Designing an antibody Fv against ThiS

An arginine at the start of a short helix is the landmark of this site on the bacterial sulfur carrier protein ThiS. Nearby lie a charged loop, strands bearing small hydrophobic side chains, and the C-terminal tail. All structures and outcomes here are computed, and none is measured.

Target sequence: MSSPERITVDVNGRPVEVPPGAPVPDVLHAAGIPADRKGIAVALDGAVVPRSQWAETQVDPGAVLEVVTATQGG

Starting Fv: VH: EVQLVESGGGLVQPGRSLRLSCAASGFILSGSVMHWVRQAPGKGLEWVSGIVVRFSLTDYADSVKGRFTISRDNAKNSLYLQMNSLRAEDTALYYCAKQTEGPDPDDVFLEYWGQGTLVTVSS VL: DIQMTQSPSSLSASVGDRVTITCRASQSFYDDVNWFQHKPGKAPKLLIYGTSNLQSGVPSRFSGSGSGTDFTLTISSLQPEDFATYYCQQEEDLLHYTFGQGTKLEIK

Co-folded model of the target and the binder:
Amino acid sequence: MSSPERITVDVNGRPVEVPPGAPVPDVLHAAGIPADRKGIAVALDGAVVPRSQWAETQVDPGAVLEVVTATQGG
Amino acid sequence: EVQLVESGGGLVQPGRSLRLSCAASGFILSGSVMHWVRQAPGKGLEWVSGIVVRFSLTDYADSVKGRFTISRDNAKNSLYLQMNSLRAEDTALYYCAKQTEGPDPDDVFLEYWGQGTLVTVSS
Amino acid sequence: DIQMTQSPSSLSASVGDRVTITCRASQSFYDDVNWFQHKPGKAPKLLIYGTSNLQSGVPSRFSGSGSGTDFTLTISSLQPEDFATYYCQQEEDLLHYTFGQGTKLEIK
């Protein structure tokens, strides 16, 4: 039996369902955040993930992603 | 008006530490995104570190990661750069800079700069 | 990290000349760069943001254009106060900025 298991990731306090091993841009998309939006920073489990590393950075079940914009930071 | 005044630079031997300060006025530091940028003699501008102050979210250039720490004191409206294990390559004029958003808040840029504080790392 | 490569590294020009400086990004996260003017003993000064938007107080002889990985700064009629080093800069995220190596504009 195939199990299309999805994992739960927290994005800005909200649960988001993604496939296992989803990279940061896919998690952002699932959370309704355009991955090409400028002026944002992403932290995974409290550590900054530079934009140049987003595509190579995968999330684990229960990961906490914080997405910060200039307007929320200012 | 927005003003940034850096201090704490000086002559220091390799392997030692210095702490730079940036006194901010004309805006609330705790609501800002702040940066350190340096310029070595005869070289261009190099971004060193940034902080989203509200969230204490920080990042560093690879050349300083593990040796430098950006921080702030919101009560003093001041930004800091702790520089440990200094190397000759760290010799530079260090600027504090404030990020601003344009009419489109997704447009961000370093609008306000201090005059810089000079760090010389030499035997 | 993004690498920003400016061309030329330096140039000589006369007052009244039209000057074009180019900037190439190693990656295209945005179709955007910022441009700065830097004179010795002064803080860097923002000229252009978002590729083509003139910062308040900057003379209209400065203009910016480009998209993808290729961007230009143009000075339509060079003035004596324009002799400086010019930097392109791209924001990777809120926390990480990258500058080009600079273009030094000198009096011919």
């Amino acid at each position: 039996m195939s199990s299309p298991e999805r994992i739960t990731v927290d994005v800005n306090g909200r649960p988001v369902e993604v496939p296992p091993g989803a990279p940061v841009p896919d998690v952002l998309h699932a959370a309704g955040i355009p991955a090409d939006r400028k002026g944002i920073a992403v932290a995974l489990d409290g550590a900054v993930v530079p934009r140049s590393q987003w595509a190579e950075t995968q999330v684990d079940p229960g990961a906490v992603l914080e997405v910060v914009t200039a307007t929320q930071g200012g | 008006e927005v003003q940034l005044v850096e201090s704490g630079g000086g002559l220091v031997q390799p392997g030692r530490s210095l702490r730079l300060s940036c006194a901010a006025s004309g805006f609330i530091l705790s609501g800002s995104v702040m940066h350190w940028v340096r310029q070595a003699p005869g070289k261009g501008l190099e971004w060193v570190s940034g902080i989203v102050v509200r969230f204490s979210l920080t990042d560093y250039a690879d050349s300083v990661k593990g040796r430098f720490t950006i921080s702030r004191d919101n009560a003093k409206n001041s930004l800091y750069l702790q520089m440990n294990s200094l190397r000759a390559e760290d010799t530079a004029l260090y600027y504090c800079a404030k990020q601003t958003e344009g009419p489109d808040p997704d447009d961000v840029f370093l609008e306000y700069w201090g005059q810089g504080t000079l760090v010389t790392v030499s035997s | 990290d993004i690498q920003m490569t400016q061309s030329p590294s330096s140039l000589s020009a006369s007052v009244g000349d039209r000057v074009t400086i180019t900037c190439r990004a190693s990656q295209s996260f945005y179709d955007d760069v910022n441009w700065f003017q830097h004179k010795p003993g002064k803080a860097p000064k923002l000229l252009i943001y978002g590729t083509s938007n003139l910062q308040s107080g900057v003379p209209s002889r400065f203009s910016g254009s480009g998209s993808g990985t290729d961007f230009t700064l143009t000075i339509s009629s060079l003035q004596p106060e324009d002799f400086a080093t010019y930097y392109c800069q791209q924001e990777e995220d809120l926390l990480h900025y990258t500058f080009g190596q600079g273009t030094k504009l000198e009096i011919k």

Numbering is sequential along each chain, without an antibody scheme. Binder residues carry VH or VL, and all others belong to ThiS. The parent sequence is the best design so far.

Initially, VL F29, VL Y30 and VL E92 surround that arginine, R51. CDR-H3 meets R37 and K38, CDR-H2 covers V48 and V68, and VL L94 pairs its backbone with that of I40.

1. Problem: Does VH L57K strengthen or weaken the complex? Solution: It is predicted to weaken it. The CDR-H2 leucine rests on V48, while the variant cannot be placed reliably. In these surroundings, a charge may be a poor substitute for that hydrophobic contact.

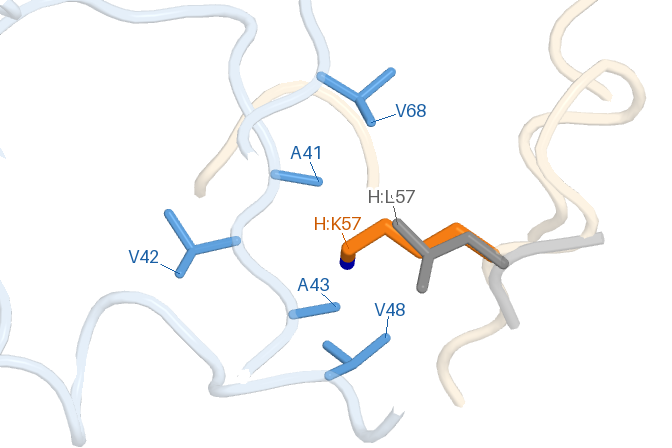
VH L57K overlaid on the parent pose near A43, V48 and V68, with the old side chain gray, the new orange and target residues blue. The close-ups each come from a single predicted structure, whose polar contacts are dashed; a bond that most other predictions lack is treated as absent in the text.

2. Problem: What happens to binding with VH G31D, VH R54K and VH D106E? Solution: Predicted binding is roughly unchanged, so the parent stays. In CDR-H3, glutamate preserves the salt bridge to R37 and packing on K38. The other positions only graze the tail, before and after.

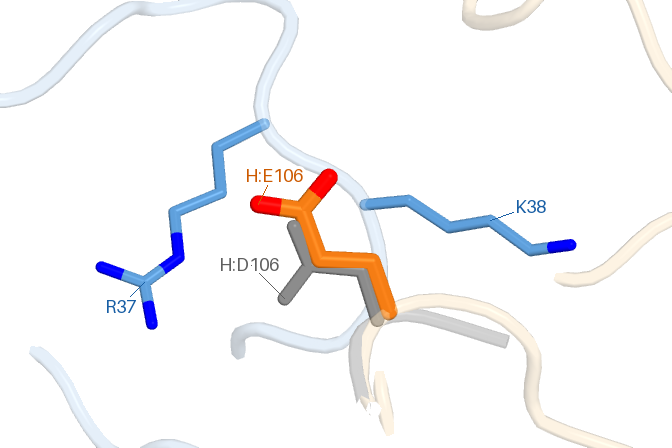
VH D106E beside R37 and K38.

3. Problem: Do VL F29Y and VL Y30V make a better or a worse binder? Solution: A worse one, by prediction. In CDR-L1, VL F29 lies against R51 and S52, while VL Y30 contacts R37 and K38 and hydrogen-bonds to R51. The variant has no dependable structure, and neither change can be blamed alone.

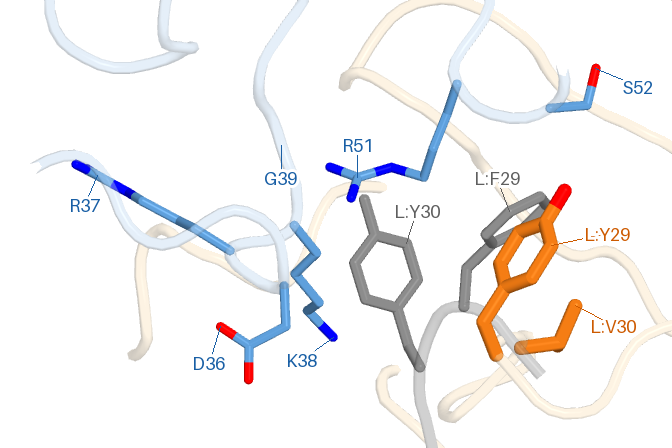
VL F29Y and VL Y30V overlaid on the parent pose near R37, K38, R51 and S52.

4. Problem: What is the consequence of VH S32D, VL Y30H and VL E91Y? Solution: Computed binding is about the same, and nothing is kept. VH S32 has no stable contact, VL Y30 reaches R51, and VL E91 hydrogen-bonds to the G39 backbone. The variant's placement is uncertain, so contacts cannot explain the tie.

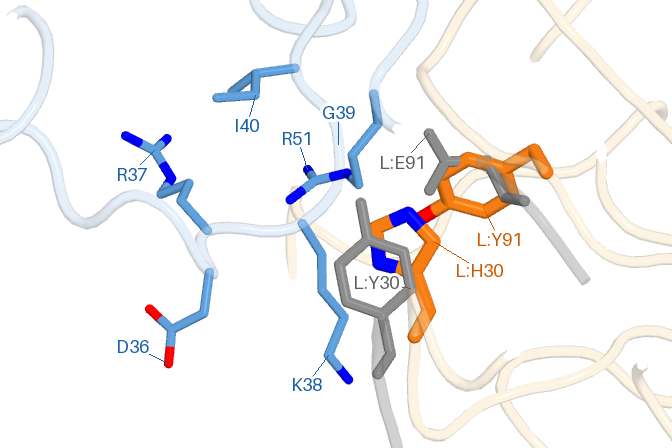
VL Y30H and VL E91Y near K38, G39 and R51.

5. Problem: What do VH L57Y and VL D93V do to the strength of the complex? Solution: They are expected to weaken it. A bulky ring replaces the leucine on V48, and CDR-L3 loses an aspartate that brushes P50 and R51. Either could matter, as the new contacts are unresolved.

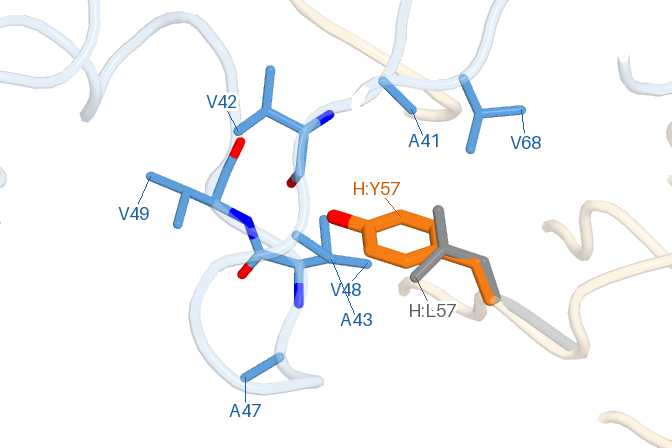
VH L57Y overlaid on the parent pose near A43, V48 and V68.

6. Problem: Do VH L57I and VH D107S strengthen or weaken the complex? Solution: They weaken the modelled complex. Isoleucine reshapes the side chain facing V48, and serine cannot reproduce the salt bridge from VH D107 to K38. Lost charge pairing is a plausible cause, but no trustworthy pose confirms it.

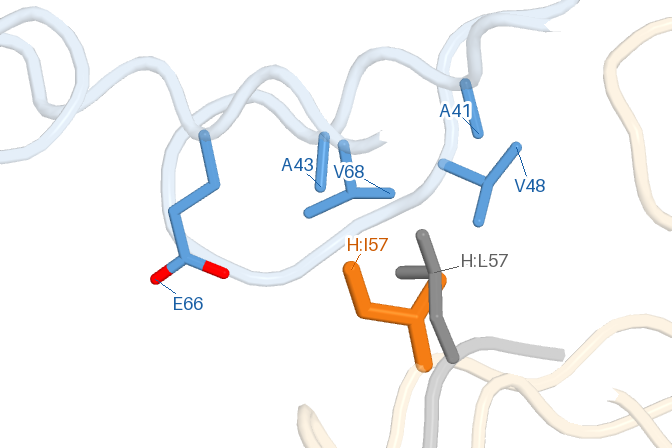
VH L57I near A43, V48 and V68.

7. Problem: What happens to binding with VH Q99V? Solution: Predicted binding improves greatly, and this becomes the parent sequence. The CDR-H3 glutamine only skims A70, and valine makes no consistent contact. Elsewhere, VH D106 gains a hydrogen bond to the K38 backbone, VL Y30 meets D36, and VL D93 settles against R51. Salt bridges from VH D106 to R37 and VH D107 to K38 disappear, as does VH D59 packing on V48. The benefit seems indirect, perhaps through loop shape.

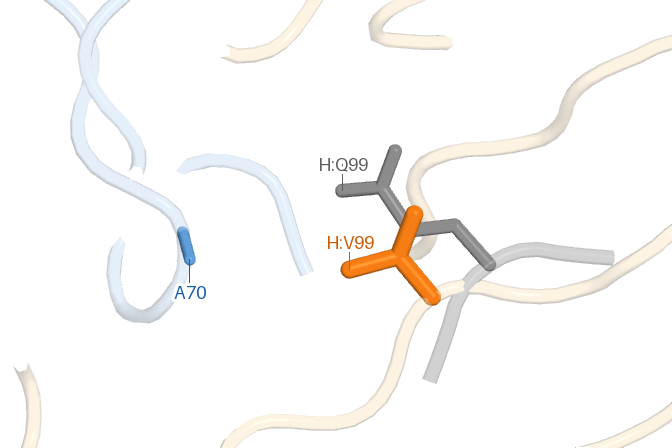
VH Q99V near A70.

8. Problem: Do VH T58I and VH D106Q make a better or a worse binder? Solution: A better one, by prediction, and both carry forward. VH 58 remains at the fringe of V48. Glutamine keeps a hydrogen bond to the K38 backbone and adds packing on R37, possibly through its longer reach. VH V52, VH R54 and VH E101 gain contacts with V68, G73 and A70 respectively. The credit cannot be divided between the changes.

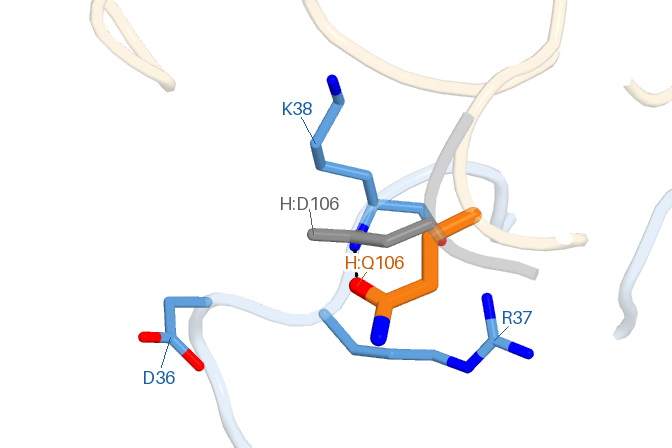
VH D106Q beside D36, R37 and K38.

9. Problem: What is the consequence of VL E91T? Solution: Computed binding is essentially unaltered, so the parent stands. The hydrogen bond to the G39 backbone goes, while VL L94 picks up V68. That bond appears dispensable or easily offset.

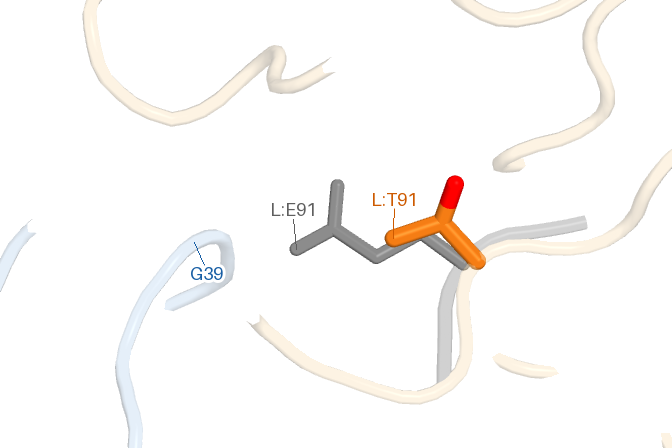
VL E91T near G39.

10. Problem: What do VH L57F, VH V99Y and VL F29L do to the strength of the complex? Solution: They are predicted to weaken it. Phenylalanine spreads beyond A43 and V68 to A41, V42 and E66, and tyrosine presses on A70. However, VL 29 loses S52, VH E101 loses A70 and its bond to the T71 backbone, and VH D107 loses the K38 salt bridge, which this parent had regained. Extra bulk may not repay those losses.

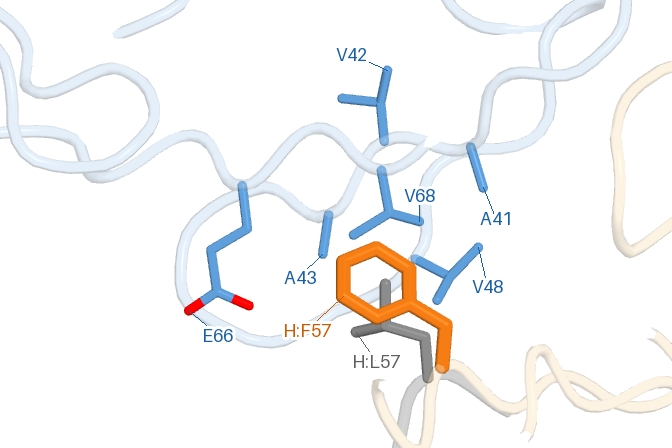
VH L57F near A41, A43, E66 and V68.

11. Problem: Do VH Q106E, VL L94S and VL H96Y strengthen or weaken the complex? Solution: They sharply weaken the modelled complex, leaving its geometry uncertain. In the parent, VH Q106 meets R37 and K38, VL H96 touches P50, and VL L94 nestles among G39, I40, A41, T69 and A70. Small, polar serine would probably fill that space poorly, though its effect is not isolated.

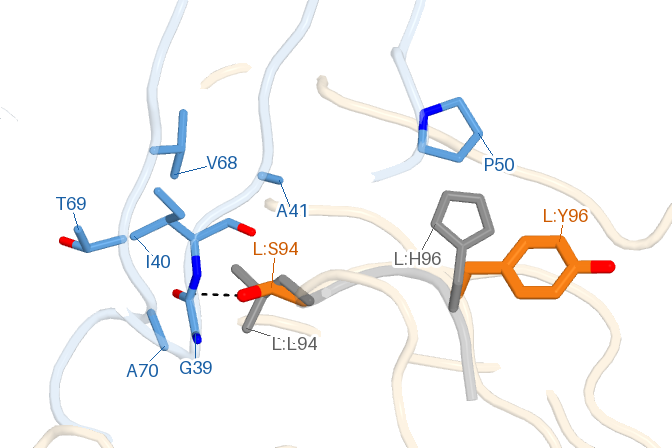
VL L94S and VL H96Y near I40, A41, P50 and A70.

12. Problem: What happens to binding with VH I58L, VL Y30S and VL D93N? Solution: Predicted binding gets much weaker. VH 58 stays peripheral. Serine gives up tyrosine's contacts with D36, R37 and R51, merely grazing K38, and asparagine leaves R51 for P50. The VH D107 salt bridge to K38 also goes, along with contacts to G39 and P50. A looser hold around R51 may contribute.

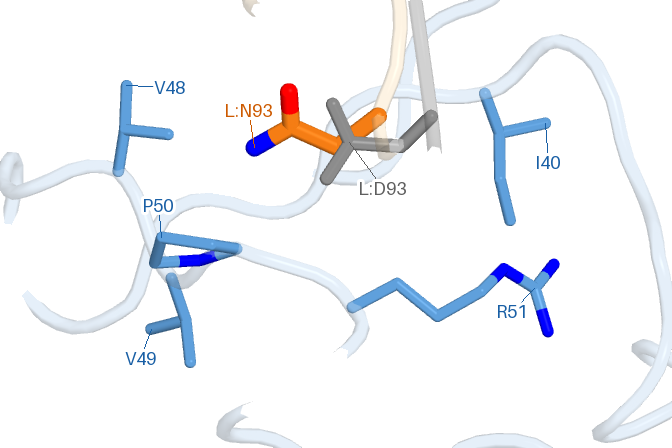
VL D93N near P50 and R51.

13. Problem: Do VH G31D, VH E101Q and VH Q106E make a better or a worse binder? Solution: Neither; predicted binding is comparable, and the parent stays. VH 31 still only skirts the tail. VH 101 and VH 106 lose hydrogen bonds to T71 and K38 respectively but still lie against them, suggesting some tolerance for either acid or amide.

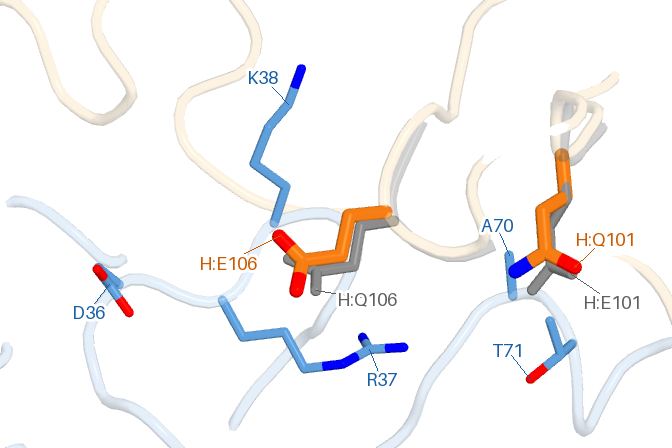
VH E101Q and VH Q106E with R37, K38, A70 and T71.

14. Problem: What is the consequence of VH L57K, VH D59G and VL Y30N? Solution: Computed binding is enhanced, and all three enter the parent sequence. Where leucine covered A43 and V68, lysine lies along A43 and V48 and forms a salt bridge with E66. Glycine removes an acid that brushed V48 and P50. Asparagine releases R37 and R51 but hydrogen-bonds to the D36 backbone. VL E92 gains a backbone bond to R51, while VL D32 loses its K38 salt bridge and VL E91 its G39 bond. Lysine alone was unfavorable in variant 1, so its value probably depends on the accompanying or earlier changes.

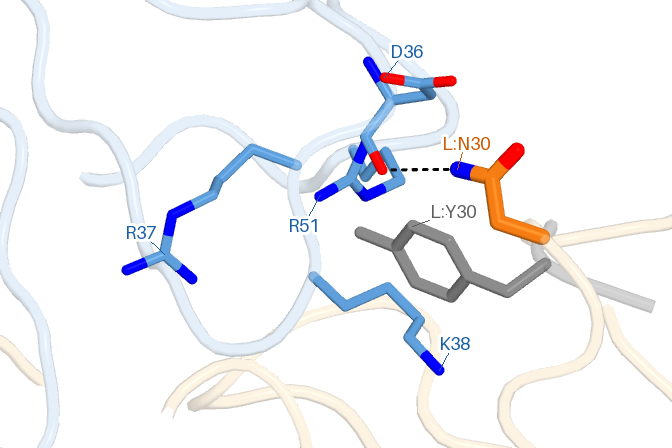
VL Y30N near D36, R37, K38 and R51.

15. Problem: What do VH G31D, VH K57L and VL H96R do to the strength of the complex? Solution: They are expected to weaken it. Aspartate loses glycine's backbone pairing with G74, leucine regains V68 but forfeits the E66 salt bridge, and arginine largely withdraws from P50. VL D93 also stops packing against R51. Any of these could contribute.

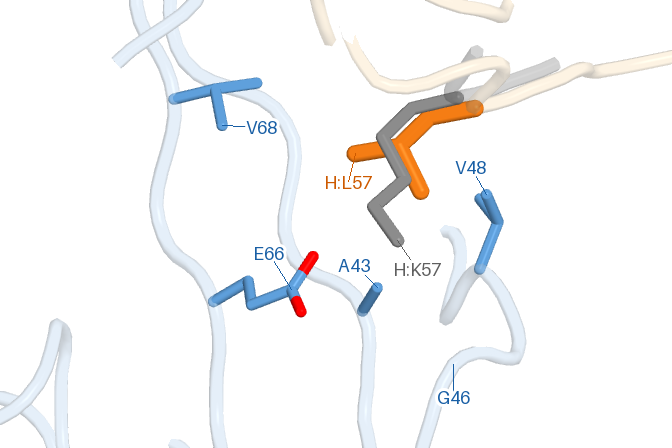
VH K57L near A43, V48, E66 and V68.

16. Problem: Does VL D93R strengthen or weaken the complex? Solution: It is predicted to weaken it severely. Aspartate lies against R51 and hydrogen-bonds to its backbone, whereas the variant finds no reliable placement. A long, positive side chain probably cannot keep that bond and may repel R51.

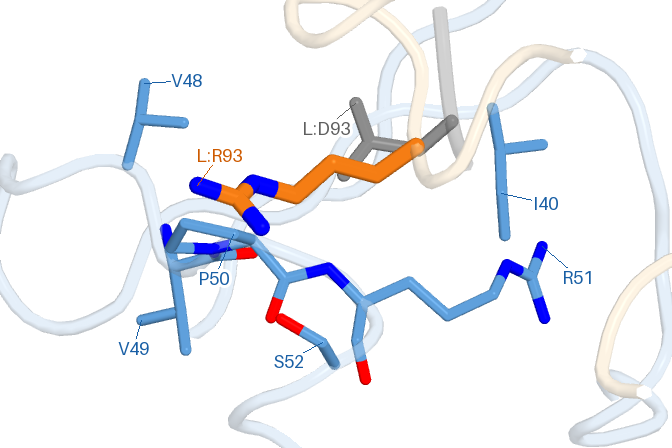
VL D93R overlaid on the parent pose near P50, R51 and S52.

17. Problem: What happens to binding with VH R54T, VH Q106E and VL D93W? Solution: Predicted binding gets far weaker. The original residues hydrogen-bond to the backbones of Q72, K38 and R51 respectively, and the new contacts are uncertain. VH Q106E was tolerated in variant 13, so suspicion falls on the bulky tryptophan, although VH R54T may share the blame.

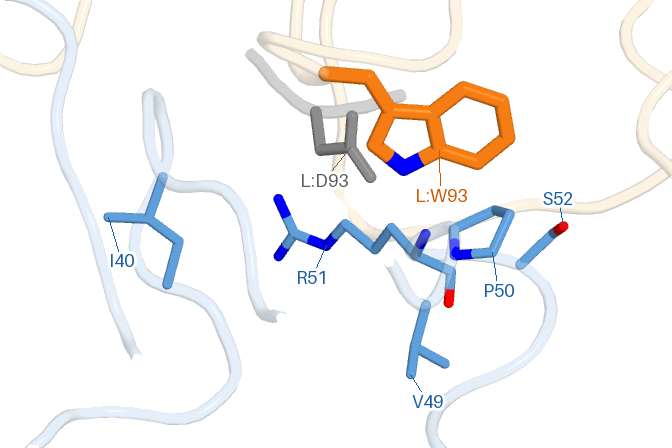
VL D93W near P50, R51 and S52.

The best design overall is variant 14, predicted to bind far better than the start, with a confidently modelled interface. It carries VH L57K, VH T58I, VH D59G, VH Q99V, VH D106Q and VL Y30N.

Final Fv: VH: EVQLVESGGGLVQPGRSLRLSCAASGFILSGSVMHWVRQAPGKGLEWVSGIVVRFSKIGYADSVKGRFTISRDNAKNSLYLQMNSLRAEDTALYYCAKVTEGPDPQDVFLEYWGQGTLVTVSS VL: DIQMTQSPSSLSASVGDRVTITCRASQSFNDDVNWFQHKPGKAPKLLIYGTSNLQSGVPSRFSGSGSGTDFTLTISSLQPEDFATYYCQQEEDLLHYTFGQGTKLEIK

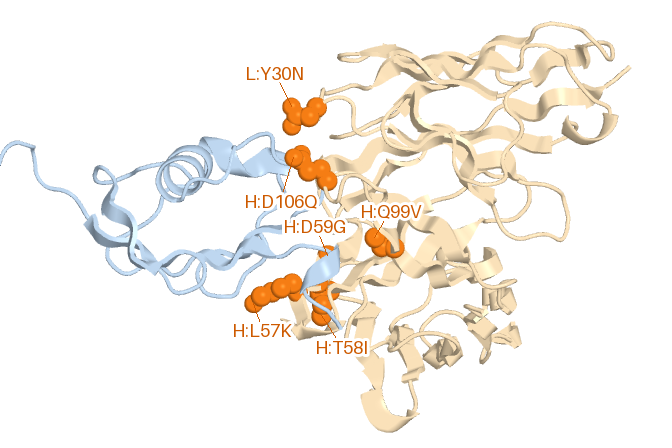
The final complex, with ThiS pale blue, the Fv pale orange and side chains that differ from the start as orange spheres.

The predictions favor an acidic CDR-L3 around R51 and S52, supplied by VL E92 and VL D93, beside hydrophobic VL L94 and VL L95 over A41 and its neighbours. Every variant replacing VL D93 fares worse, although only arginine is tested alone. Aromatic VL F29 and VL H96 flank this patch.

At R37 and K38, the favored design uses polar VH Q106, acidic VH D107 and VL N30. Along the tail it keeps VH G31, VH R54 and VH E101 for hydrogen bonds. VH 57 suits leucine or, in the final context, a lysine reaching E66. The clearest single gain is the compact, hydrophobic VH V99, which hardly meets ThiS.

Above all, the predictions argue against positive charge at VL 93. Less certainly, because the changes come in groups, they disfavor aromatic rings at VH 57 and serine at VL 30, VL 94 or VH 107.